A phenylalanine on a target helix offers its broad, greasy ring to a binder, with a proline on another helix sharing the site. The target is a cytosine methyltransferase from Flavobacteriaceae, possibly just one domain of it, and the binder is a helical minibinder of 94 residues. Everything said here about binding is deduced from computed structures, with no measurement behind it.

Target: MKKKNLITSRRELRQNLTPAEAQLWKYIQKKQLAGRKFRRQHQIENYIVDFYCAKEKIIIELDGEIHFNTVNREQDYLRDKHLMKLGYKVLRFENKQVFEDLKQILNEIESNFKNV

Starting binder: QSLLERVEDLMLSLMPEFYAALGERRRRRGRSEEGDEIERIFWSEFEYLFALAQEYGEIAEENEELREAADEGIEDVAAAAREINRAALRLLAQ

The two are predicted to dock like this:
Amino acid sequence: MKKKNLITSRRELRQNLTPAEAQLWKYIQKKQLAGRKFRRQHQIENYIVDFYCAKEKIIIELDGEIHFNTVNREQDYLRDKHLMKLGYKVLRFENKQVFEDLKQILNEIESNFKNV
Amino acid sequence: QSLLERVEDLMLSLMPEFYAALGERRRRRGRSEEGDEIERIFWSEFEYLFALAQEYGEIAEENEELREAADEGIEDVAAAAREINRAALRLLAQ
Repeated sequence: MKKKNLITSRRELRQNLTPAEAQLWKYIQKKQLAGRKFRRQHQIENYIVDFYCAKEKIIIELDGEIHFNTVNREQDYLRDKHLMKLGYKVLRFENKQVFEDLKQILNEIESNFKNV
Repeated sequence: QSLLERVEDLMLSLMPEFYAALGERRRRRGRSEEGDEIERIFWSEFEYLFALAQEYGEIAEENEELREAADEGIEDVAAAAREINRAALRLLAQ
């Protein structure tokens, strides 16, 4: 962290993808998960979701470890119910699961694909 | 493959190693506040370093004049990530 004069302070850094998003993307991009195309940072109404598969209407959300505070959990719950009412399937994983249990995550995503 | 992409792949490869060590510790000692704190600090530092490498990558792409310095910054991030991982693995082994 001693590199001079090229980088703003820590608090000013931009983030394009988190490590968990980058990791999961490596395994779902380019239709490699059962031929399905996923998009990153896709807008649905006023929401931006982490990943979206249009063919299956599947939304994938990666959360930081904490929804410690009950307001955030309630907002996520209401958001998910709204998206489900619109016909989307919302799959939510913790960031750490992407590194601890990646195979299980991929299997769960795929298990929600229609077999026809 | 760009230098940034190679360093991102390296950094992402450290995470399964970390979680394997954390799991080993939990088998030996059970879930503990110390293990949880190590995980929290490691994740926070790792996310910061990952973002920093991406910022250097943007500088390298946008500024030919700064490319060599930005590439050096990316390599410094890789070294820092290895150091943080090594320290975390040492703590988890205790």

That ring is target Phe99 and the proline is Pro19. At the start, binder Leu12 touches both. Binder Met15, Tyr19 and Trp43 also meet Phe99, while binder Phe46, Glu47 and Phe50 meet Pro19. Further binder residues lie against target Leu6 and Ile7. Each step is compared with the reference, the best design so far, and all substitutions are in the binder.

## Step 1: position 47

Q: What does p.Glu47Leu do in helix 2?

A: The modelled interaction gets weaker. Binder Glu47 rests against target Pro19, and leucine does the same. A greasier side chain might seem a natural partner for proline, but it finds no new contact. The contacts do not explain the loss, and Glu47 stays.

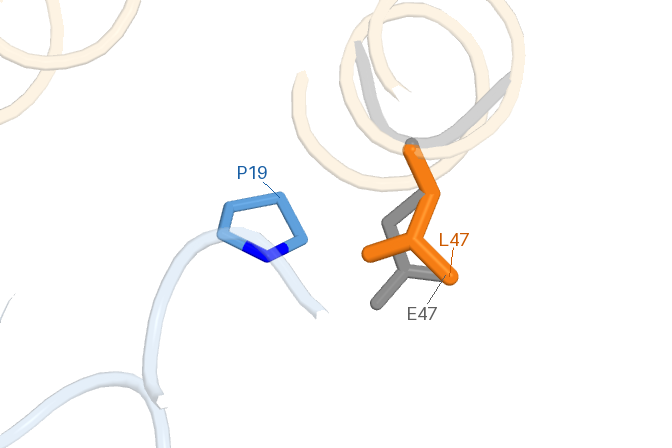
Binder p.Glu47Leu near target Pro19, with the old binder overlaid on the new pose, the old side chain gray, the new one orange and target residues blue. The close-ups each come from a single predicted structure, whose polar contacts are dashed; the text goes by what most predictions agree on, which may be fewer bonds.

## Step 2: position 26

Q: How does p.Arg26His fare in helix 1?

A: It is expected to hurt. Binder Arg26 only grazes target Glu100, while histidine makes no lasting contact and the binder shifts on the target. Histidine is shorter and mostly uncharged, so it may give up a loose attraction to that glutamate. The reference stands.

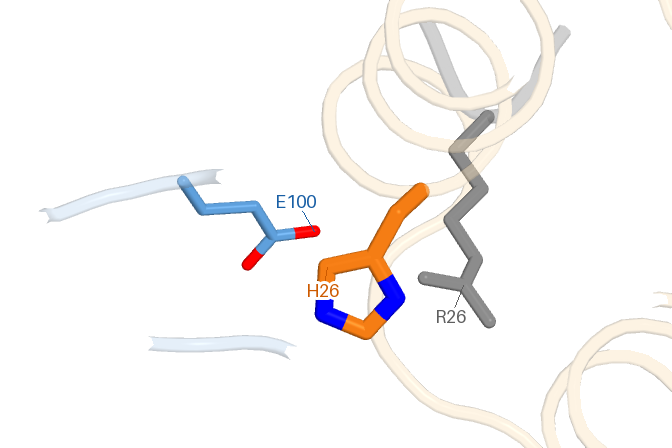
Binder p.Arg26His with target Glu100.

## Step 3: position 72

Q: What follows from the charge reversal p.Glu72Arg in helix 3?

A: The modelled interaction gets stronger, and this design becomes the reference. Neither side chain touches the target consistently, so the contacts give no reason. An effect on the binder's own fold or overall charge is possible.

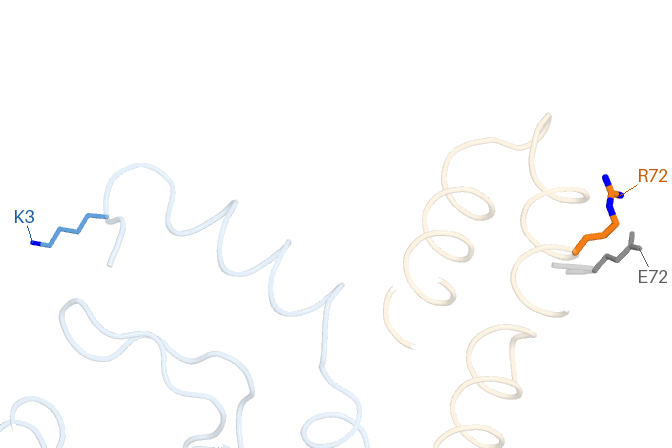
Binder p.Glu72Arg with target Lys3.

## Step 4: positions 8 and 46

Q: What happens with p.Glu8Met + p.Phe46Met, in helices 1 and 2?

A: The pair is expected to help and is carried forward. Binder Met8 brushes target Leu17, where glutamate had no steady partner, while Met46 touches target Pro19 more lightly than phenylalanine did. Elsewhere, binder Pro16 settles against target Phe99, and binder Phe50 and Gln54 against target Leu17. The flexible methionines may let their neighbours fit more closely, but neither can be credited alone.

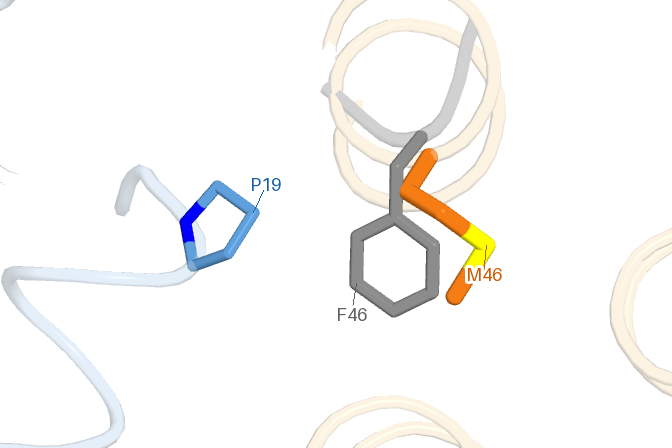
Binder p.Phe46Met with target Pro19.

## Step 5: position 54

Q: What comes of p.Gln54Leu in helix 2?

A: A weaker modelled interaction, so the reference is unchanged. Binder Gln54 lies against target Leu17 and hydrogen-bonds to its backbone. Leucine, whose side chain cannot form that bond, leans on target Arg14 instead. Binder Glu61 and Glu62 gain salt bridges to target Arg14 and Arg11 respectively, but these apparently do not make up for losing hold of the loop.

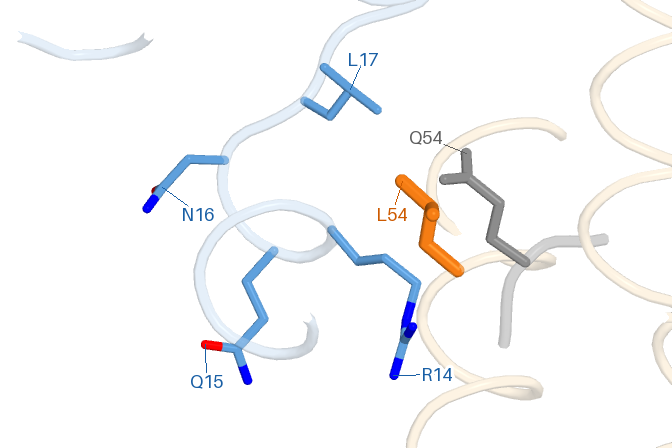
Binder p.Gln54Leu with target Arg14, Gln15, Asn16 and Leu17.

## Step 6: positions 26 and 54

Q: How does the design respond to p.Arg26Gly + p.Gln54Arg?

A: The modelled interaction weakens, and both are dropped. Binder position 26 has no steady target contact before or after, though glycine can loosen a helix. Arg54 still lies against target Leu17 but lacks the backbone hydrogen bond. The pose moves, with binder Phe50 leaving target Leu17 and binder Trp43 reaching target Ala20. The missing bond echoes step 5, although either substitution could be responsible.

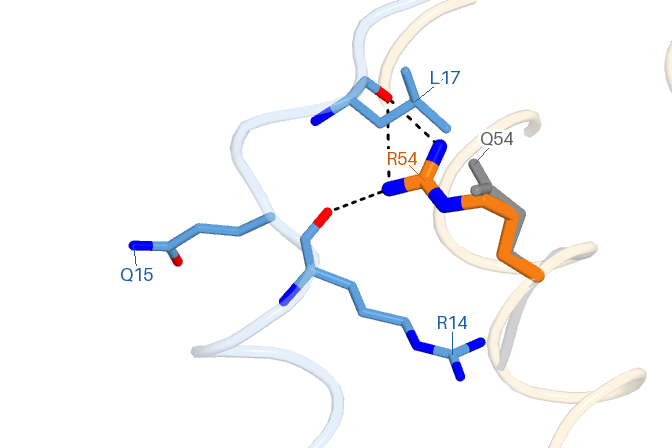
Binder p.Gln54Arg with target Arg14, Gln15 and Leu17, the old binder overlaid on the new pose.

## Step 7: positions 12 and 15

Q: What does p.Leu12Phe + p.Met15Arg do in helix 1?

A: It is expected to hurt badly and is discarded. In the reference, binder Leu12 fits among target Pro19, Ala22, Gln23 and Phe99, and binder Met15 also covers Phe99. The variant cannot be placed reliably, so its contacts are unknown. A rigid ring may fit poorly in the leucine's space, or a charge may be unwelcome on this nonpolar patch.

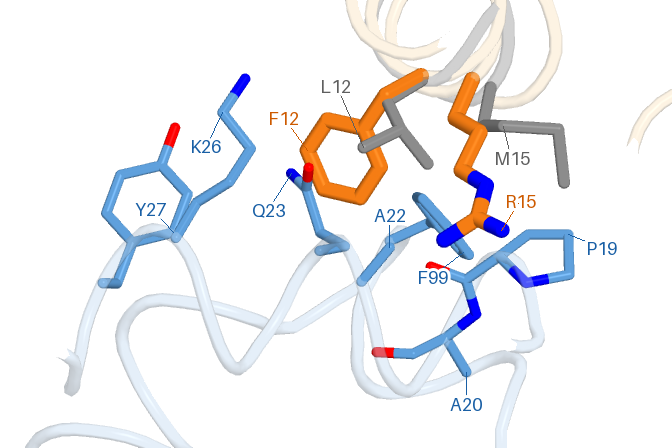
Binder p.Leu12Phe + p.Met15Arg overlaid on the earlier design's pose, with target residues including Pro19, Ala22, Gln23 and Phe99.

## Step 8: positions 12 and 47

Q: And p.Leu12Tyr + p.Glu47His?

A: The modelled interaction gets much weaker, and neither is kept. Binder Leu12 and Glu47 both touch target Pro19 in the reference, but the variant has no trustworthy pose. An aromatic ring at 12 may again be a misfit. However, replacing Glu47 alone is unfavorable in step 1, so histidine may share the blame.

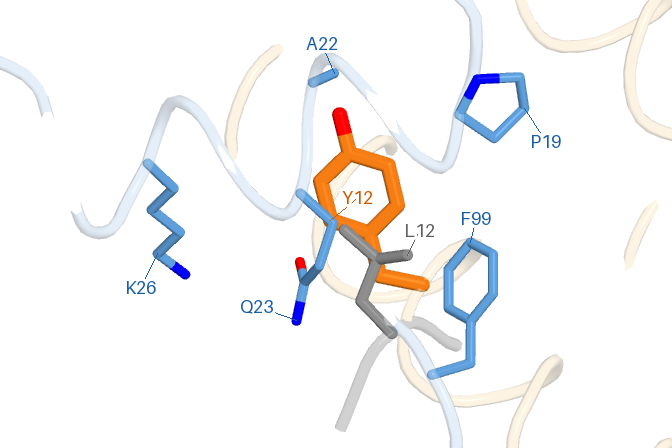
Binder p.Leu12Tyr with target Pro19, Ala22, Gln23, Lys26 and Phe99.

## Step 9: positions 39 and 47

Q: What is the effect of p.Glu39Pro + p.Glu47Pro in helix 2?

A: The pair is expected to hurt severely and is set aside. Binder Glu39 lightly touches target Lys96 and binder Glu47 rests on target Pro19, whereas the variant's placement is uncertain. Proline lacks the backbone hydrogen that a helix uses for bonding, so two of them may distort the helix carrying binder Trp43 and Phe50.

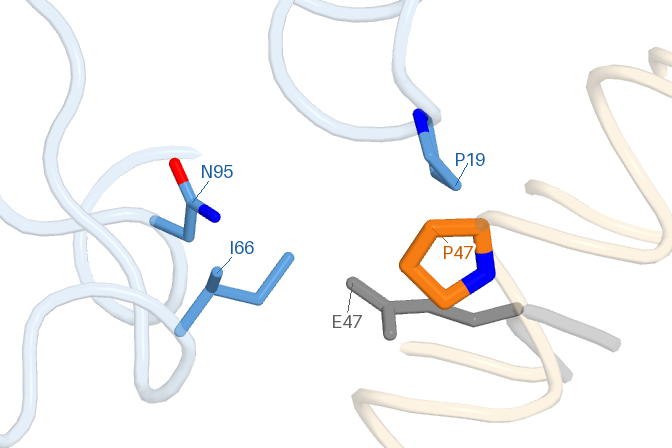
Binder p.Glu47Pro with target Pro19, Ile66 and Asn95.

## Step 10: position 50

Q: How does p.Phe50Leu in helix 2 compare with the reference?

A: Its modelled interaction is weaker, so Phe50 stays. The binder's ring spans target Leu17, Thr18, Pro19 and Ala22, where a loop runs into a helix. Leucine keeps Thr18 and Pro19 but loses Leu17 and Ala22. It is still nonpolar, yet seems too small to cover the whole surface.

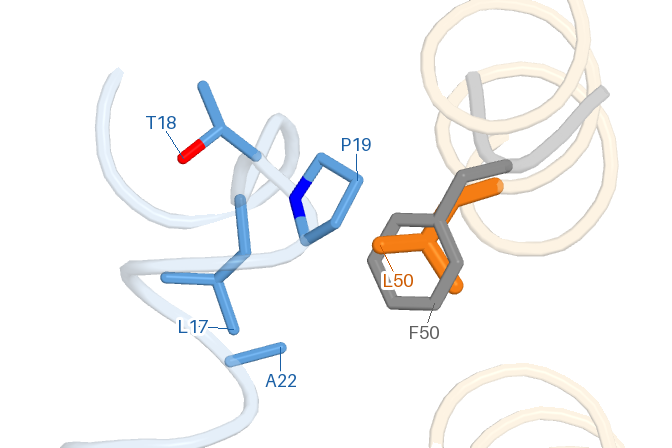
Binder p.Phe50Leu with target Leu17, Thr18, Pro19 and Ala22.

## Step 11: position 50

Q: What about p.Phe50Gln?

A: This time the modelled interaction weakens sharply, and the reference holds. No dependable pose emerges to replace the ring's coverage of target Leu17 through Pro19 and Ala22. Glutamine is both slimmer and polar. Alongside the milder loss with leucine, this suggests that breadth and nonpolar character both matter here.

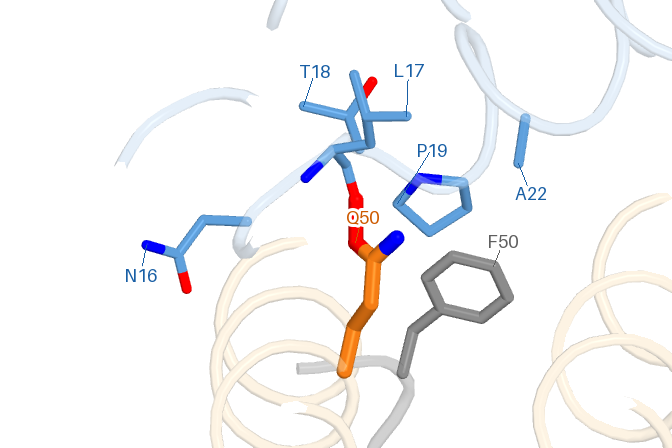
Binder p.Phe50Gln with target Asn16, Leu17, Thr18, Pro19 and Ala22.

## Step 12: positions 12 and 43

Q: Where does p.Leu12Ala + p.Trp43Tyr lead?

A: To a far weaker modelled interaction, so neither is retained. Binder Ala12 loses target Pro19 and Ala22 and only skims Gln23 and Phe99. Binder Tyr43 keeps the tryptophan's contacts with target Asn95 and Phe99 and adds a hydrogen bond to Asn95, but loses Lys96. The salt bridge from binder Asp9 to target Lys26 also disappears. Shrinking both side chains probably leaves the interface underfilled, though their shares cannot be separated.

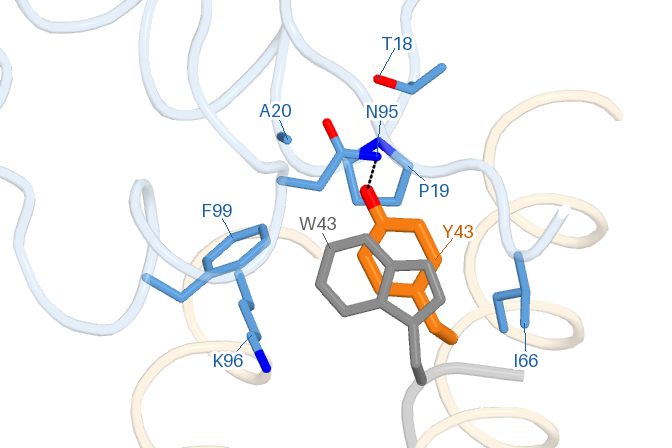
Binder p.Trp43Tyr with target residues including Pro19, Asn95, Lys96 and Phe99.

## Step 13: positions 19 and 50

Q: What results from p.Tyr19Arg + p.Phe50His?

A: They are expected to hurt greatly and are not adopted. In the reference, binder Tyr19 lies across target Lys96, Phe99 and Glu100, while binder Phe50 covers the patch around target Pro19. The variant has no convincing placement. Histidine's smaller, polar ring fits the pattern at position 50, but exchanging the tyrosine for a charged chain could matter too.

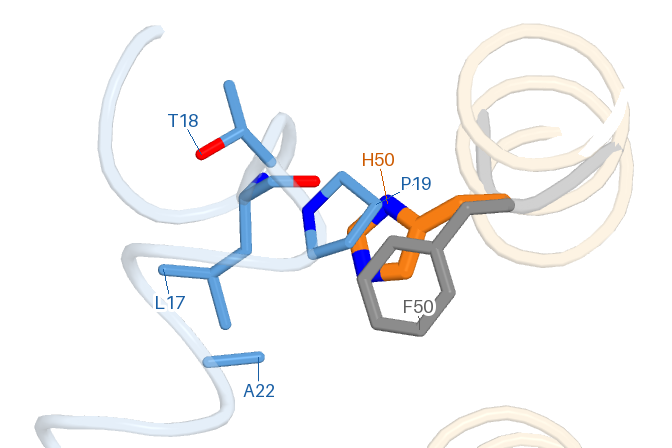
Binder p.Phe50His overlaid on the earlier design's pose, with target Leu17, Thr18, Pro19 and Ala22.

## Step 14: positions 16 and 45

Q: What happens with p.Pro16Tyr + p.Glu45Ala, in helices 1 and 2?

A: The modelled interaction strengthens, making this the new reference. Binder Tyr16 actually touches target Phe99 less than proline did, and position 45 has no steady target contact in either form. The gains lie elsewhere: binder Met15 reaches target Pro19, binder Arg26 forms a salt bridge with target Glu100, and binder Glu39 forms one with target Lys96. Removing a proline and adding a helix-friendly alanine may settle the two helices, but neither substitution is tested alone.

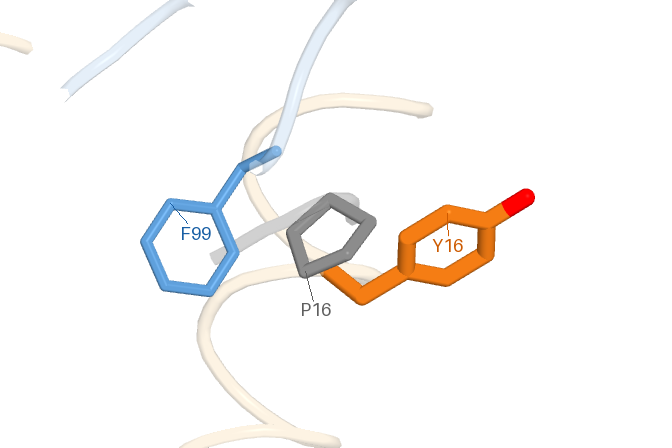
Binder p.Pro16Tyr with target Phe99.

## Step 15: position 55

Q: What does p.Glu55Asp do in helix 2?

A: The modelled interaction stays about the same, and the reference is kept. Binder Glu55 hydrogen-bonds to target Asn16, and so does the shorter aspartate. Either acid can apparently reach this loop residue.

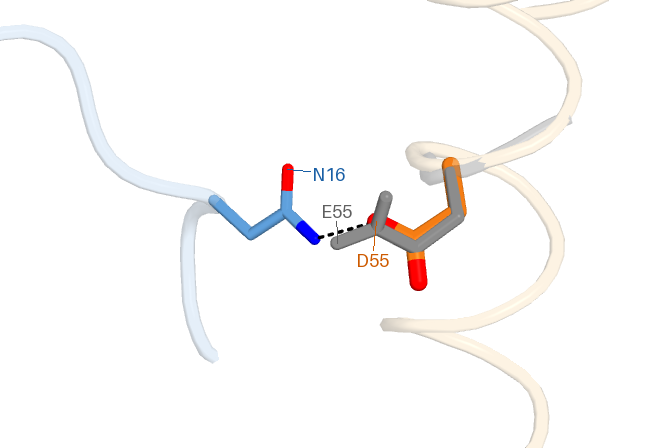
Binder p.Glu55Asp with target Asn16.

## Step 16: position 55

Q: And the charge reversal p.Glu55Lys?

A: It is expected to make little difference, and Glu55 remains. Lysine loses the hydrogen bond to target Asn16 and finds no steady partner. The salt bridge between binder Glu39 and target Lys96 vanishes too. Neither link seems essential, perhaps because water competes well for polar groups at an interface's rim.

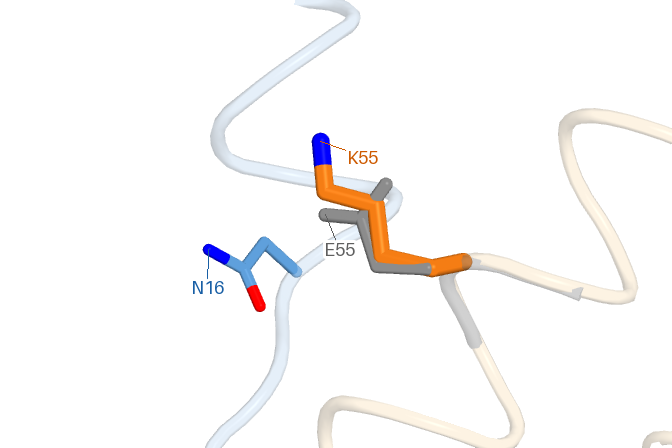
Binder p.Glu55Lys with target Asn16.

## The resulting design

The best design overall comes from step 14 and carries p.Glu8Met + p.Pro16Tyr + p.Glu45Ala + p.Phe46Met + p.Glu72Arg. Its modelled interaction is far stronger than the starting binder's, and its interface is predicted with confidence. None of the substituted residues is a main contact, which suggests they act indirectly. The early contacts with target Leu6 and Ile7 are gone.

Final binder: QSLLERVMDLMLSLMYEFYAALGERRRRRGRSEEGDEIERIFWSAMEYLFALAQEYGEIAEENEELREAADRGIEDVAAAAREINRAALRLLAQ

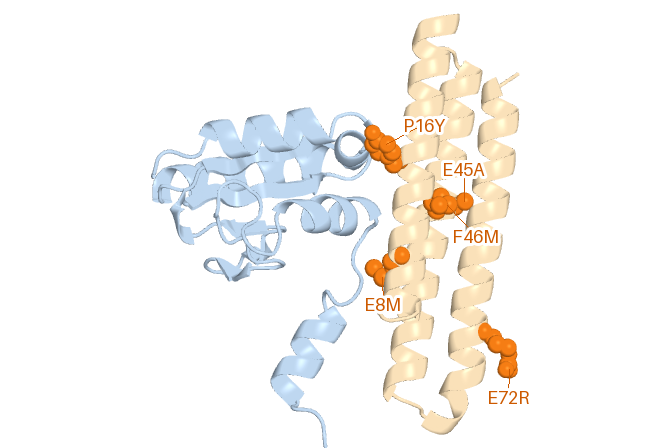
The whole final complex, with the target pale blue, the binder pale orange and side chains that differ from the start as orange spheres.

## What this target wants

The predictions favor close, largely nonpolar coverage of target Pro19 and Phe99. On the binder, that means a broad nonpolar ring at 50, a leucine at 12 spanning both, and Met15, Tyr19 and Trp43 around Phe99. The evidence is clearest for Phe50, since the others change only in pairs.

Around this core, they favor binder Gln54 bonding to the backbone of target Leu17, and Glu47 beside target Pro19. Binder Arg26 and Glu39 supply opposite charges for target Glu100 and Lys96, although the Glu39 bridge appears dispensable and position 55 tolerates either charge.

The predictions argue against smaller or polar residues at binder position 50, and against leucine at 47 or 54. More tentatively, they discourage alanine or an aromatic ring at 12, arginine at 15 or 19, and prolines within the contacting helices.